# Shaping a minibinder against a phage tail assembly chaperone

A phenylalanine juts from a helix of the phage tail assembly chaperone protein (TAC) from Eubacteriales, with a glutamate right beside it. That pairing of an oily ring and a negative charge marks the site that our 94-residue minibinder is modelled to cover.

Target sequence: MNQLPQITINGKKYTMPKPKIKLWRHLIKFNEARENGELEGEKMLDEMIDLVVIAFNNPDVTKEAVEENVGFEELAVLFTYINQHVSAIAGQKAAQFPNGKTPAGT

Starting binder: SREELKERVKELLREMVREHPDLEKVLEFEYKDDMVLVAGVKGSPDLVVVHISDEEAKVSVFDGNGLTSTEVSEEEVVKAFKDALEDMLEEARQ

Here is the predicted structure of the unmutated complex.
């Protein structure tokens, strides 16, 4: 059983609160854009950072703070874990693969 | 070369996904010279990450609570990634 996602900013640890609808909507749009090939490079990076900011909903967890405290591998893991956790709460498959069916692969 | 190395880890994961239905590629991300590739096992919080850039190569393991990263040489990163993936698969089957 997994704990809620956590982030460390300037040596202080923060735990993601219960997800709100705003986070859910953001994830749906993000996953649709990713599946459609619309997210690449800097846009993908910015959207992953924005997801983290929205998820933590804390004045200390800003885009600048994430950029200054979180590396690429940490961001990738944090994004993945947030996405999986929100999907588990809301009925898993819809959050990861909108429109019901997974195209050809995973 | 760094481009060859990035392609080798992508090919490795593709081959292992073919051989192990429970293994999946969760995320592939490239920006400038950085590439990050994330793999997981369905039903498990565990993730294995490889990060390759001009300046570093790193294999990281996430166990649901924390991320442990190990910098590795260019010569060892493909093997280290493979070893981490095999360990994750073995753990998931127990």
């Amino acid at each position: 059983m997994n704990q809620l996602p956590q982030i460390t900013i300037n040596g202080k640890k923060y735990t993601m609160p219960k997800p709100k609808i705003k986070l859910w909507r953001h994830l749906i749009k993000f996953n649709e854009a990713r599946e459609n090939g619309e997210l690449e490079g800097e846009k993908m990076l910015d959207e992953m950072i924005d997801l983290v900011v929205i998820a933590f909903n804390n004045p200390d967890v800003t885009k600048e703070a994430v950029e200054e405290n979180v590396g690429f591998e940490e961001l990738a893991v944090l994004f993945t874990y947030i996405n999986q956790h929100v999907s588990a709460i809301a009925g898993q498959k819809a959050a990861q693969f909108p429109n019901g069916k997974t195209p050809a692969g995973t | 070369s760094r481009e060859e190395l990035k392609e080798r880890v992508k090919e490795l994961l593709r081959e292992m996904v073919r051989e192990h239905p429970d293994l999946e590629k969760v995320l592939e991300f490239e920006y400038k010279d950085d590439m990050v590739l994330v793999a997981g096992v369905k039903g498990s919080p565990d993730l294995v990450v490889v990060h390759i850039s001009d300046e570093e190569a790193k294999v990281s393991v996430f166990d649901g609570n924390g991320l442990t990263s190990t910098e590795v040489s260019e010569e060892e990163v493909v093997k280290a990634f493979k070893d981490a993936l095999e360990d994750m698969l073995e753990e998931a089957r127990q």

Every structure and binding effect here comes from computation rather than measurement.

The binder lays its strands across the target's helices. Binder Phe29, Tyr31, Asp34, Val36 and His51 surround the target's Phe72, while the target's Glu73 takes a hydrogen bond from His51 and a salt bridge from binder Lys58. Further along, binder Val26, Leu27, Leu47, Phe62 and Leu67 cover the target's Ala76, Val77, Phe79, Thr80 and Tyr81. Each trial modifies the running best, initially this design, and its substitutions are kept only if the prediction improves.

Trial 1. If Glu24His and Phe62Val are engineered into this binder, the target is predicted to find it much the same partner. The small valine still reaches the target's Val77 and Tyr81, and His24 rests against target Ala104. Binder Pro45 and Leu47 pick up contacts with Tyr81, but binder Leu67 lets go of target Glu73 and Val77, so gains and losses may cancel.

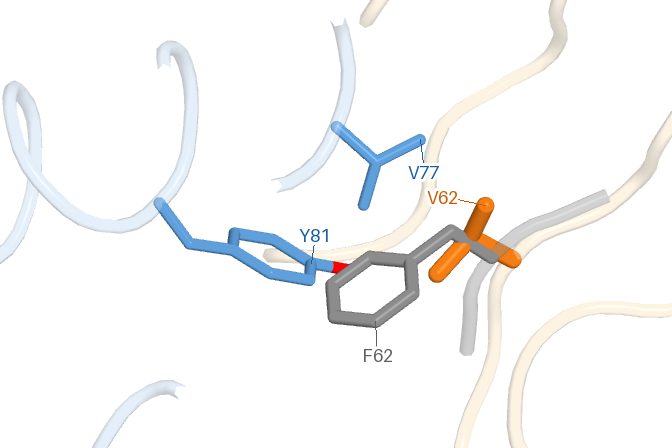
Binder substitution Phe62Val, with the old side chain in gray, the new one in orange, and the target's Val77 and Tyr81 in blue. These views use one predicted model apiece and draw its polar contacts as dashes; a bond that most other predictions lack is treated as absent in the text.

Trial 2. When Glu24Asp and Phe62Trp are introduced into the running best, predicted binding holds steady. Tryptophan meets the same target residues as phenylalanine, Val77 and Tyr81, so its larger ring seems to buy nothing. Binder position 24, which only grazed target Thr106, now has no lasting contact.

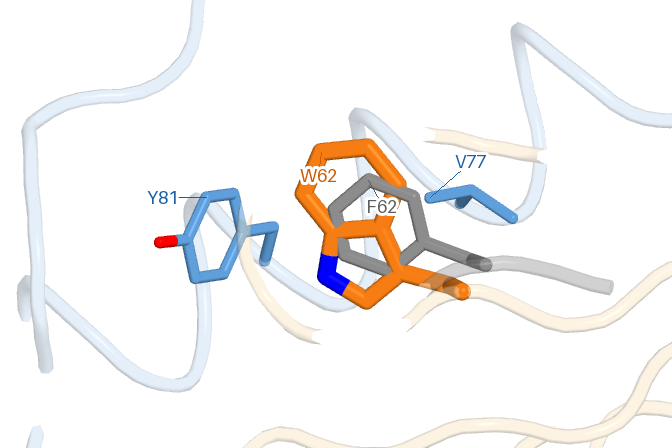
Phe62Trp beside the target's Val77 and Tyr81.

Trial 3. Introducing Leu27Ile, Phe62Ile and Gly64Ala into the binder lowers its predicted affinity. Ile27 keeps target Phe79 but trades Ala76 for Met44 and Met48. Ile62 stays on target Val77 and Tyr81, and Ala64 finds no partner. Binder Val49 and Leu67 both lose target Glu73. Isoleucine branches close to the backbone and may shift the sheet's fit, though no single substitution can be blamed.

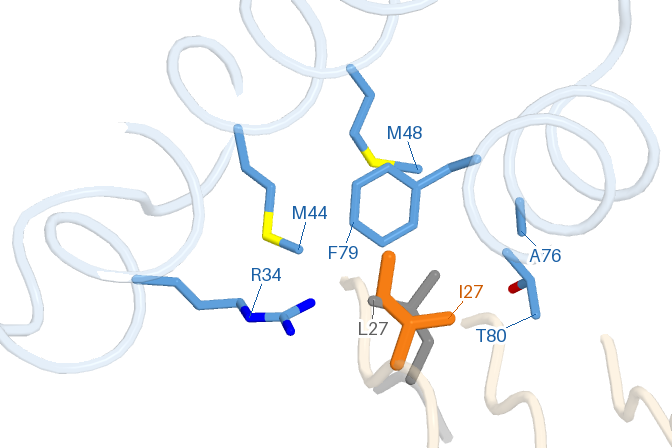
Leu27Ile among the target's Met44, Met48, Ala76 and Phe79.

Trial 4. Assuming the binder acquires Lys25Arg, Phe29Arg and Gly64Ala, the complex is expected to be far less stable. No reliable binding arrangement emerges, so only the old contacts offer clues. Binder Lys25 and Gly64 had little contact, whereas Phe29 lay against the target's Met44, Leu45 and Phe72. Putting a charge into that oily patch is the likeliest cause.

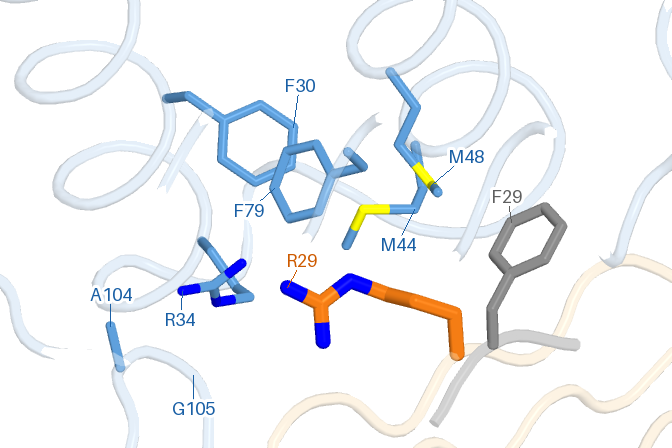
Phe29Arg with the target's Phe30, Arg34, Met44, Met48 and Phe79.

Trial 5. With Phe29Leu and Asp46Asn, modelled binding holds steady. Leu29 keeps the target's Met44 and Phe72 and exchanges Leu45 for Met48, suggesting that a nonpolar side chain can serve here without a ring. Binder position 46, in a loop, makes no stable contact in either form.

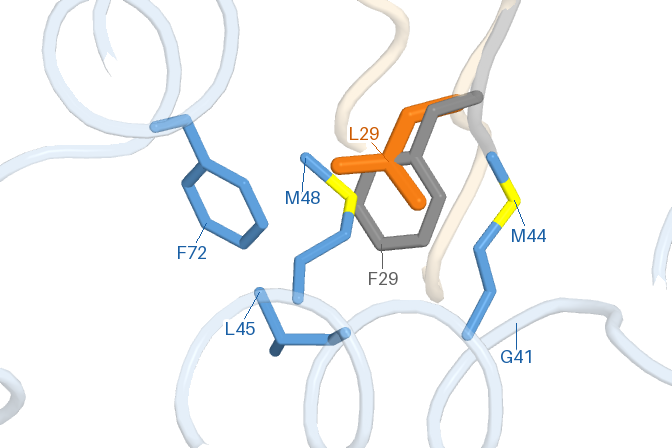
Phe29Leu near the target's Met44, Leu45, Met48 and Phe72.

Trial 6. If Tyr31Trp and Leu67Asp are tested, the variant is predicted to come out far behind the running best. It cannot be placed on the target with confidence. Tyr31 had fitted against the target's Gly41, Glu42, Leu45 and Phe72, where tryptophan may be too bulky. Leu67 had touched target Glu73 and Val77, where aspartate would bring a like charge and remove nonpolar cover. Either could be responsible.

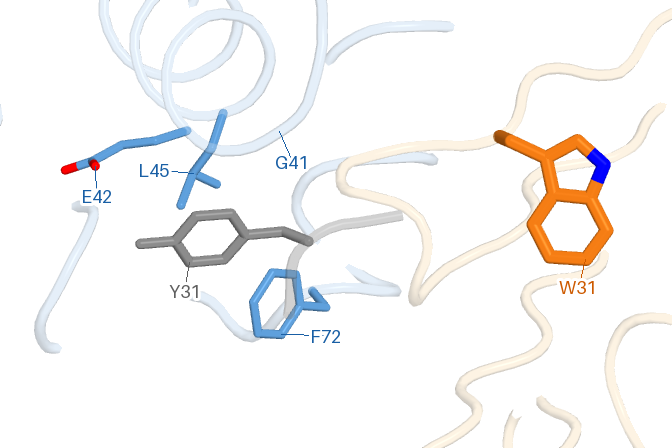
Tyr31Trp laid onto the earlier design's pose, with the target's Gly41, Glu42, Leu45 and Phe72.

Trial 7. With Leu27Met and Phe62Tyr built in, the target is expected to find the binder an essentially unchanged partner. Met27 adds target Met48 to Ala76 and Phe79. Tyr62 keeps target Val77 but leaves Tyr81 and hydrogen-bonds to Glu73, as does binder Ser60. Binder His51, however, loses both target Phe72 and its own bond to Glu73, so the new bonds may merely compensate.

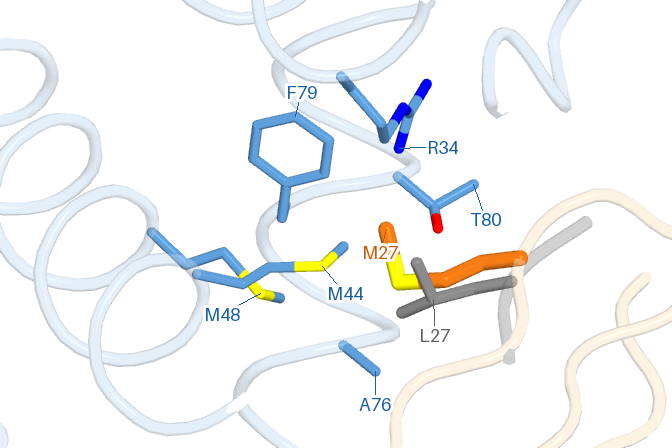
Leu27Met with the target's Met48, Ala76 and Phe79.

Trial 8. When Glu24Ser, His51Glu and Gly64Leu enter the running best, computed binding declines. The binder's placement becomes uncertain. Its positions 24 and 64 had only brushed the target, but His51 had leaned on target Phe72 and bonded to Glu73. A glutamate there would face another negative charge, which plausibly explains the decline.

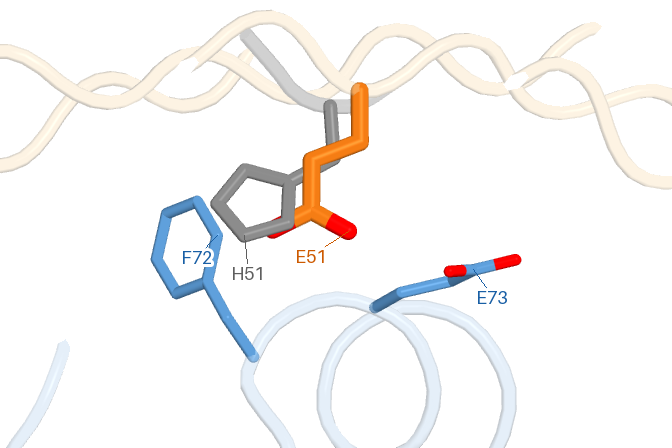
His51Glu with the target's Phe72 and Glu73.

Trial 9. Introducing Pro45Tyr and Gly64Met leaves the binder's predicted affinity about where it was. Tyr45 reaches the target's Tyr81 and Gln84, where proline had no regular contact. Met64 settles on nothing, and binder Leu67 slips off target Glu73. Extra contact from a loop evidently need not improve the whole.

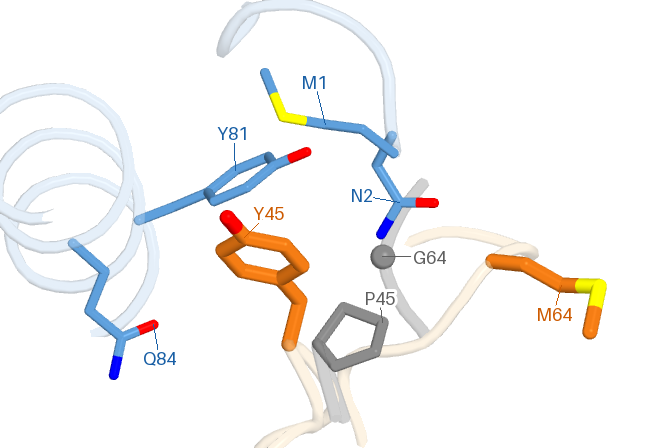
Pro45Tyr and Gly64Met with the target's Met1, Asn2, Tyr81 and Gln84.

Trial 10. Assuming the binder acquires Leu47Glu and Ser69Thr, the modelled complex will be much less stable. There is no trustworthy structure to inspect. Ser69 had only skimmed target Glu73, while Leu47 covered target Val77 and Thr80. The cost of stripping water from a charged glutamate at that spot is the more likely explanation.

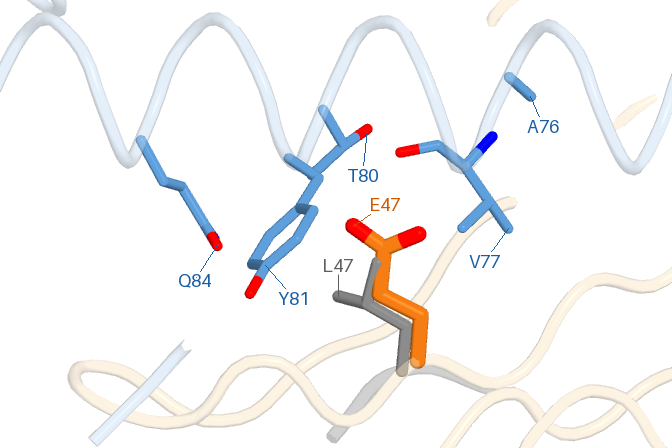
Leu47Glu laid onto the earlier design's pose, with the target's Val77, Thr80 and Tyr81.

Trial 11. With Leu47Gln and Lys58Glu, predicted binding weakens sharply. Again the binder finds no convincing position. Glutamine puts a polar amide where leucine met target Val77 and Thr80, and Glu58 replaces the salt bridge to target Glu73 with a potential repulsion. Their effects cannot be separated here.

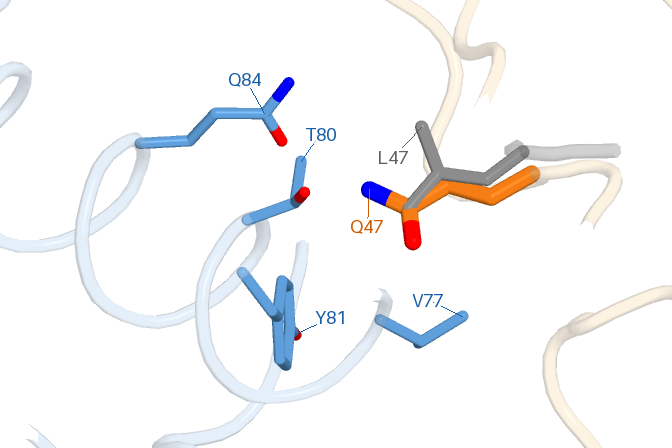
Leu47Gln laid onto the earlier design's pose, with the target's Val77, Thr80, Tyr81 and Gln84.

Trial 12. If Asp34Lys, Leu47Val and Phe62Met are tested, the variant is expected to finish level with the running best. Lys34 lies against target Phe72 as aspartate did, despite the reversed charge. Val47 keeps target Thr80 and Met62 keeps target Tyr81, although both lose Val77. A smaller side chain at binder position 47 seems tolerable if it stays nonpolar.

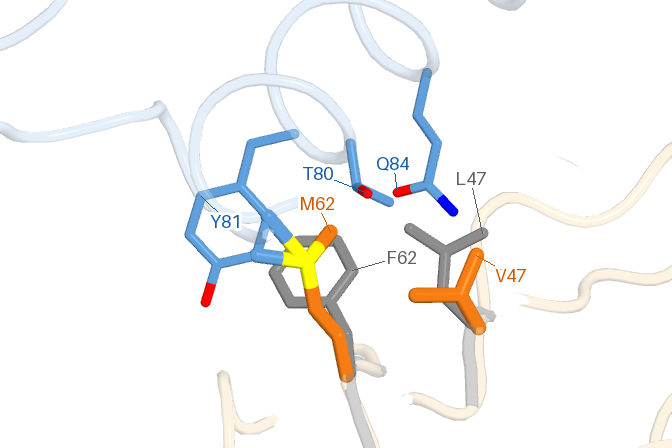
Phe62Met and Leu47Val, with the old binder laid onto the new pose, near the target's Thr80, Tyr81 and Gln84.

Trial 13. If Asp34Arg and Leu47Val are engineered in, the target is predicted to hold the binder about as tightly as before. Arg34 also rests on target Phe72, and this time Val47 keeps target Val77 rather than Thr80. Binder Pro45 gains a backbone hydrogen bond to target Tyr81, while binder Val36 and Leu67 lose Phe72 and Val77, respectively. The starting design remains the running best.

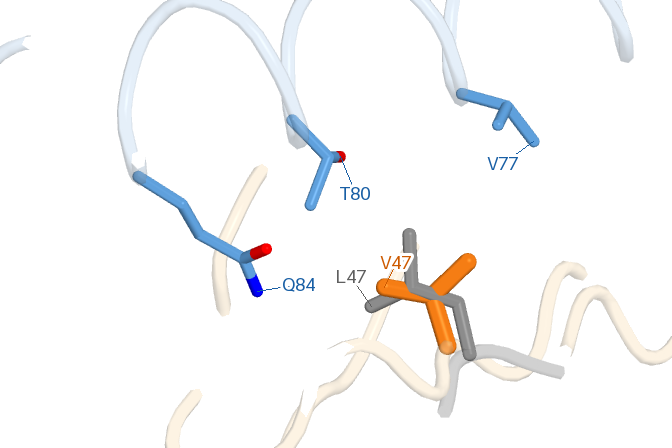
Leu47Val beside the target's Val77, Thr80 and Gln84.

Trial 14. When Val49Ala, Phe62Leu and Asn65Gly are introduced, predicted binding improves. Ala49 gives up target Glu73 and just grazes Val77, Leu62 retains target Val77 and Tyr81, and Gly65 drops a faint contact with target Gln3. Although binder Leu67 loses Glu73, binder Val36 and Val38 now reach target Ala76, and binder Val26 reaches target Gln84. Smaller side chains may let the sheet settle closer to the helix. All three substitutions are carried forward.

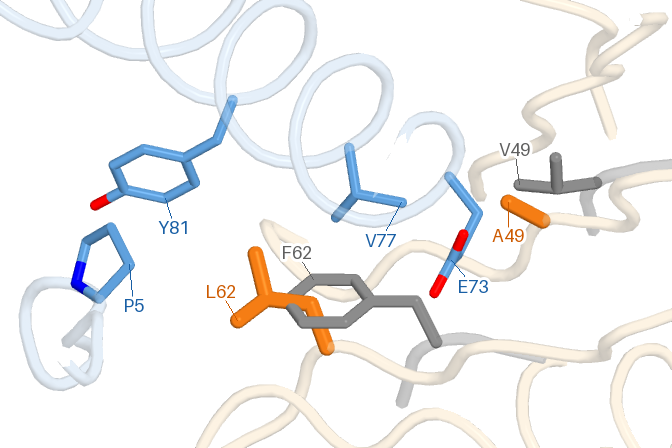
Phe62Leu and Val49Ala with the target's Pro5, Glu73, Val77 and Tyr81.

Trial 15. Introducing Asp34Gln and Gly66Thr into this new running best raises its computed affinity. Their own contacts do not explain why: Gln34 stays on target Phe72, and position 66 has no consistent partner before or after. Nearby, binder Gly65 forms a backbone-to-backbone hydrogen bond with target Gln6 and binder Leu62 gains target Pro5, though binder His51 loses its bond to Glu73. Threonine favors strands more than glycine does and may steady that stretch. Both substitutions are kept.

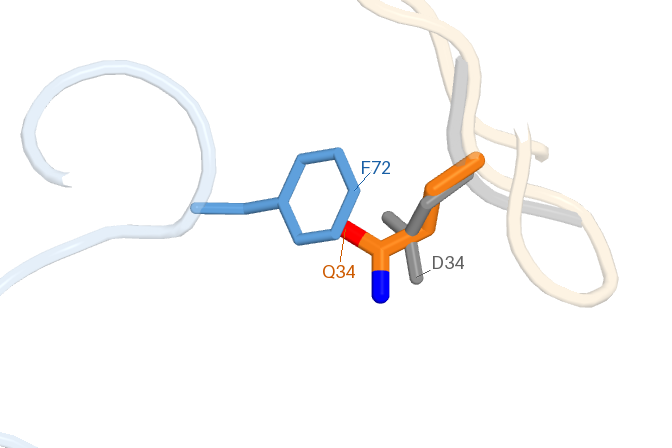
Asp34Gln beside the target's Phe72.

Trial 16. Assuming the binder acquires Leu47Asn and Gly65Ile, the complex is predicted to be far less stable. Leu47 had come to span the target's Val77, Thr80 and Tyr81, but polar asparagine retains only Thr80. Ile65 touches target Gln3 and Leu4 in place of the backbone bond to Gln6, and binder Leu62 loses target Pro5. Lost nonpolar cover and lost backbone pairing could both contribute.

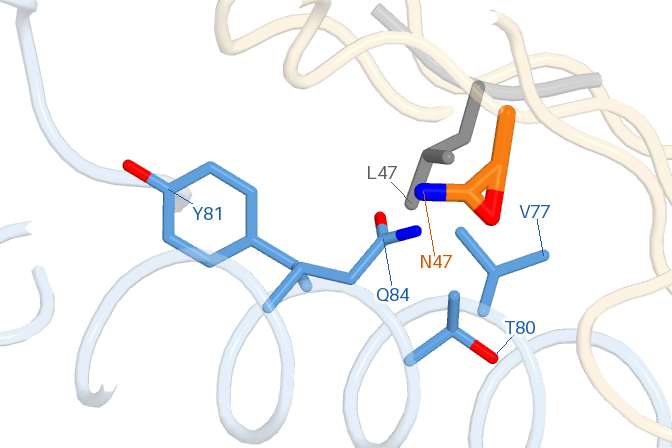
Leu47Asn with the target's Val77, Thr80, Tyr81 and Gln84.

Trial 17. With Val26Leu and Gly64Asp, modelled binding improves. Leu26 meets the same target residues as valine, Thr80 and Gln84, perhaps filling the space more fully. Asp64 hydrogen-bonds to the backbone of target Gln3, where glycine only brushed Asn2 and Gln3, and may help anchor the target's N-terminal segment. The pair shares the credit and is carried forward.

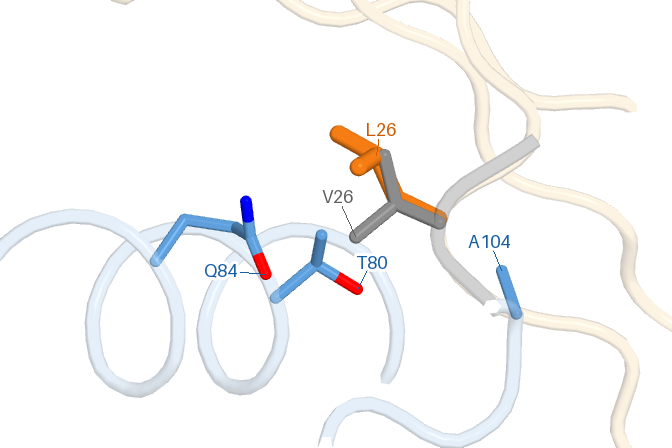
Val26Leu near the target's Thr80, Gln84 and Ala104.

Trial 18. If Phe29Leu and Lys58Arg are tested, the variant is expected to fall behind the running best. Leu29 keeps the target's Met44, Met48 and Phe72, while Arg58 preserves the salt bridge to target Glu73 but no longer nestles against it. Binder Val36 and Ser60 gain contacts with Glu73, yet binder Leu26, Leu47 and Leu62 lose target Gln84, Val77 and Pro5, respectively. Phe29Leu was tolerated in trial 5, which casts suspicion on arginine, although the surrounding design has changed since.

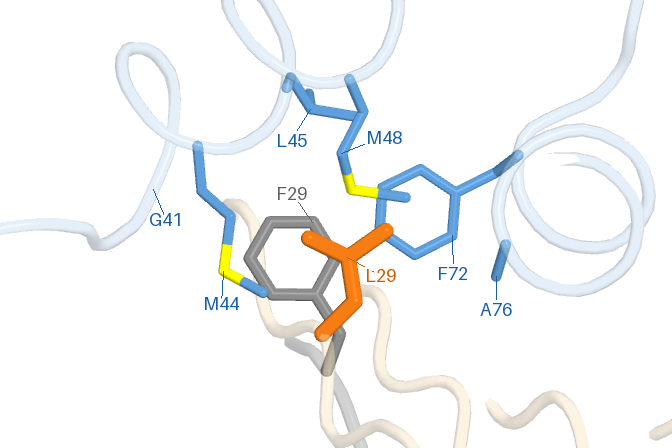
Phe29Leu among the target's Met44, Met48, Phe72 and Ala76.

The best design overall comes from trial 17 and is predicted to bind far better than the start, with a confidently modelled interface. It carries Val26Leu, Asp34Gln, Val49Ala, Phe62Leu, Gly64Asp, Asn65Gly and Gly66Thr.

Final binder: SREELKERVKELLREMVREHPDLEKLLEFEYKDQMVLVAGVKGSPDLVAVHISDEEAKVSVLDDGTLTSTEVSEEEVVKAFKDALEDMLEEARQ

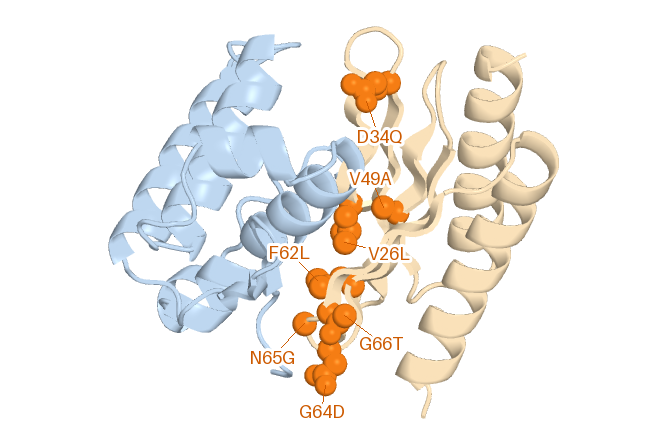
The whole final complex, with the target in pale blue, the binder in pale orange, and side chains that differ from the start as orange spheres.

For this target, the predictions favor a largely nonpolar sheet face. Binder Phe29, Tyr31 and Val36 enclose the target's Phe72, while leucines at binder positions 26, 27, 47, 62 and 67 cover the helix around target Val77 and Thr80. Position 47 appears to need a nonpolar side chain, whereas 62 accepts hydrophobic ones of many sizes and 34 tolerates either charge or none.

The favored design also keeps binder His51 and Lys58 beside target Glu73, has a small alanine at 49, and uses Asp64 and Gly65, followed by Thr66, to bond to the target's N-terminal backbone. Because substitutions always came in groups, individual preferences remain inferences. Within that limit, the predictions argue against polar or charged residues at binder position 47, a charge at 29, acidic residues facing target Glu73 at 51, 58 or 67, and a bulky replacement for Gly65.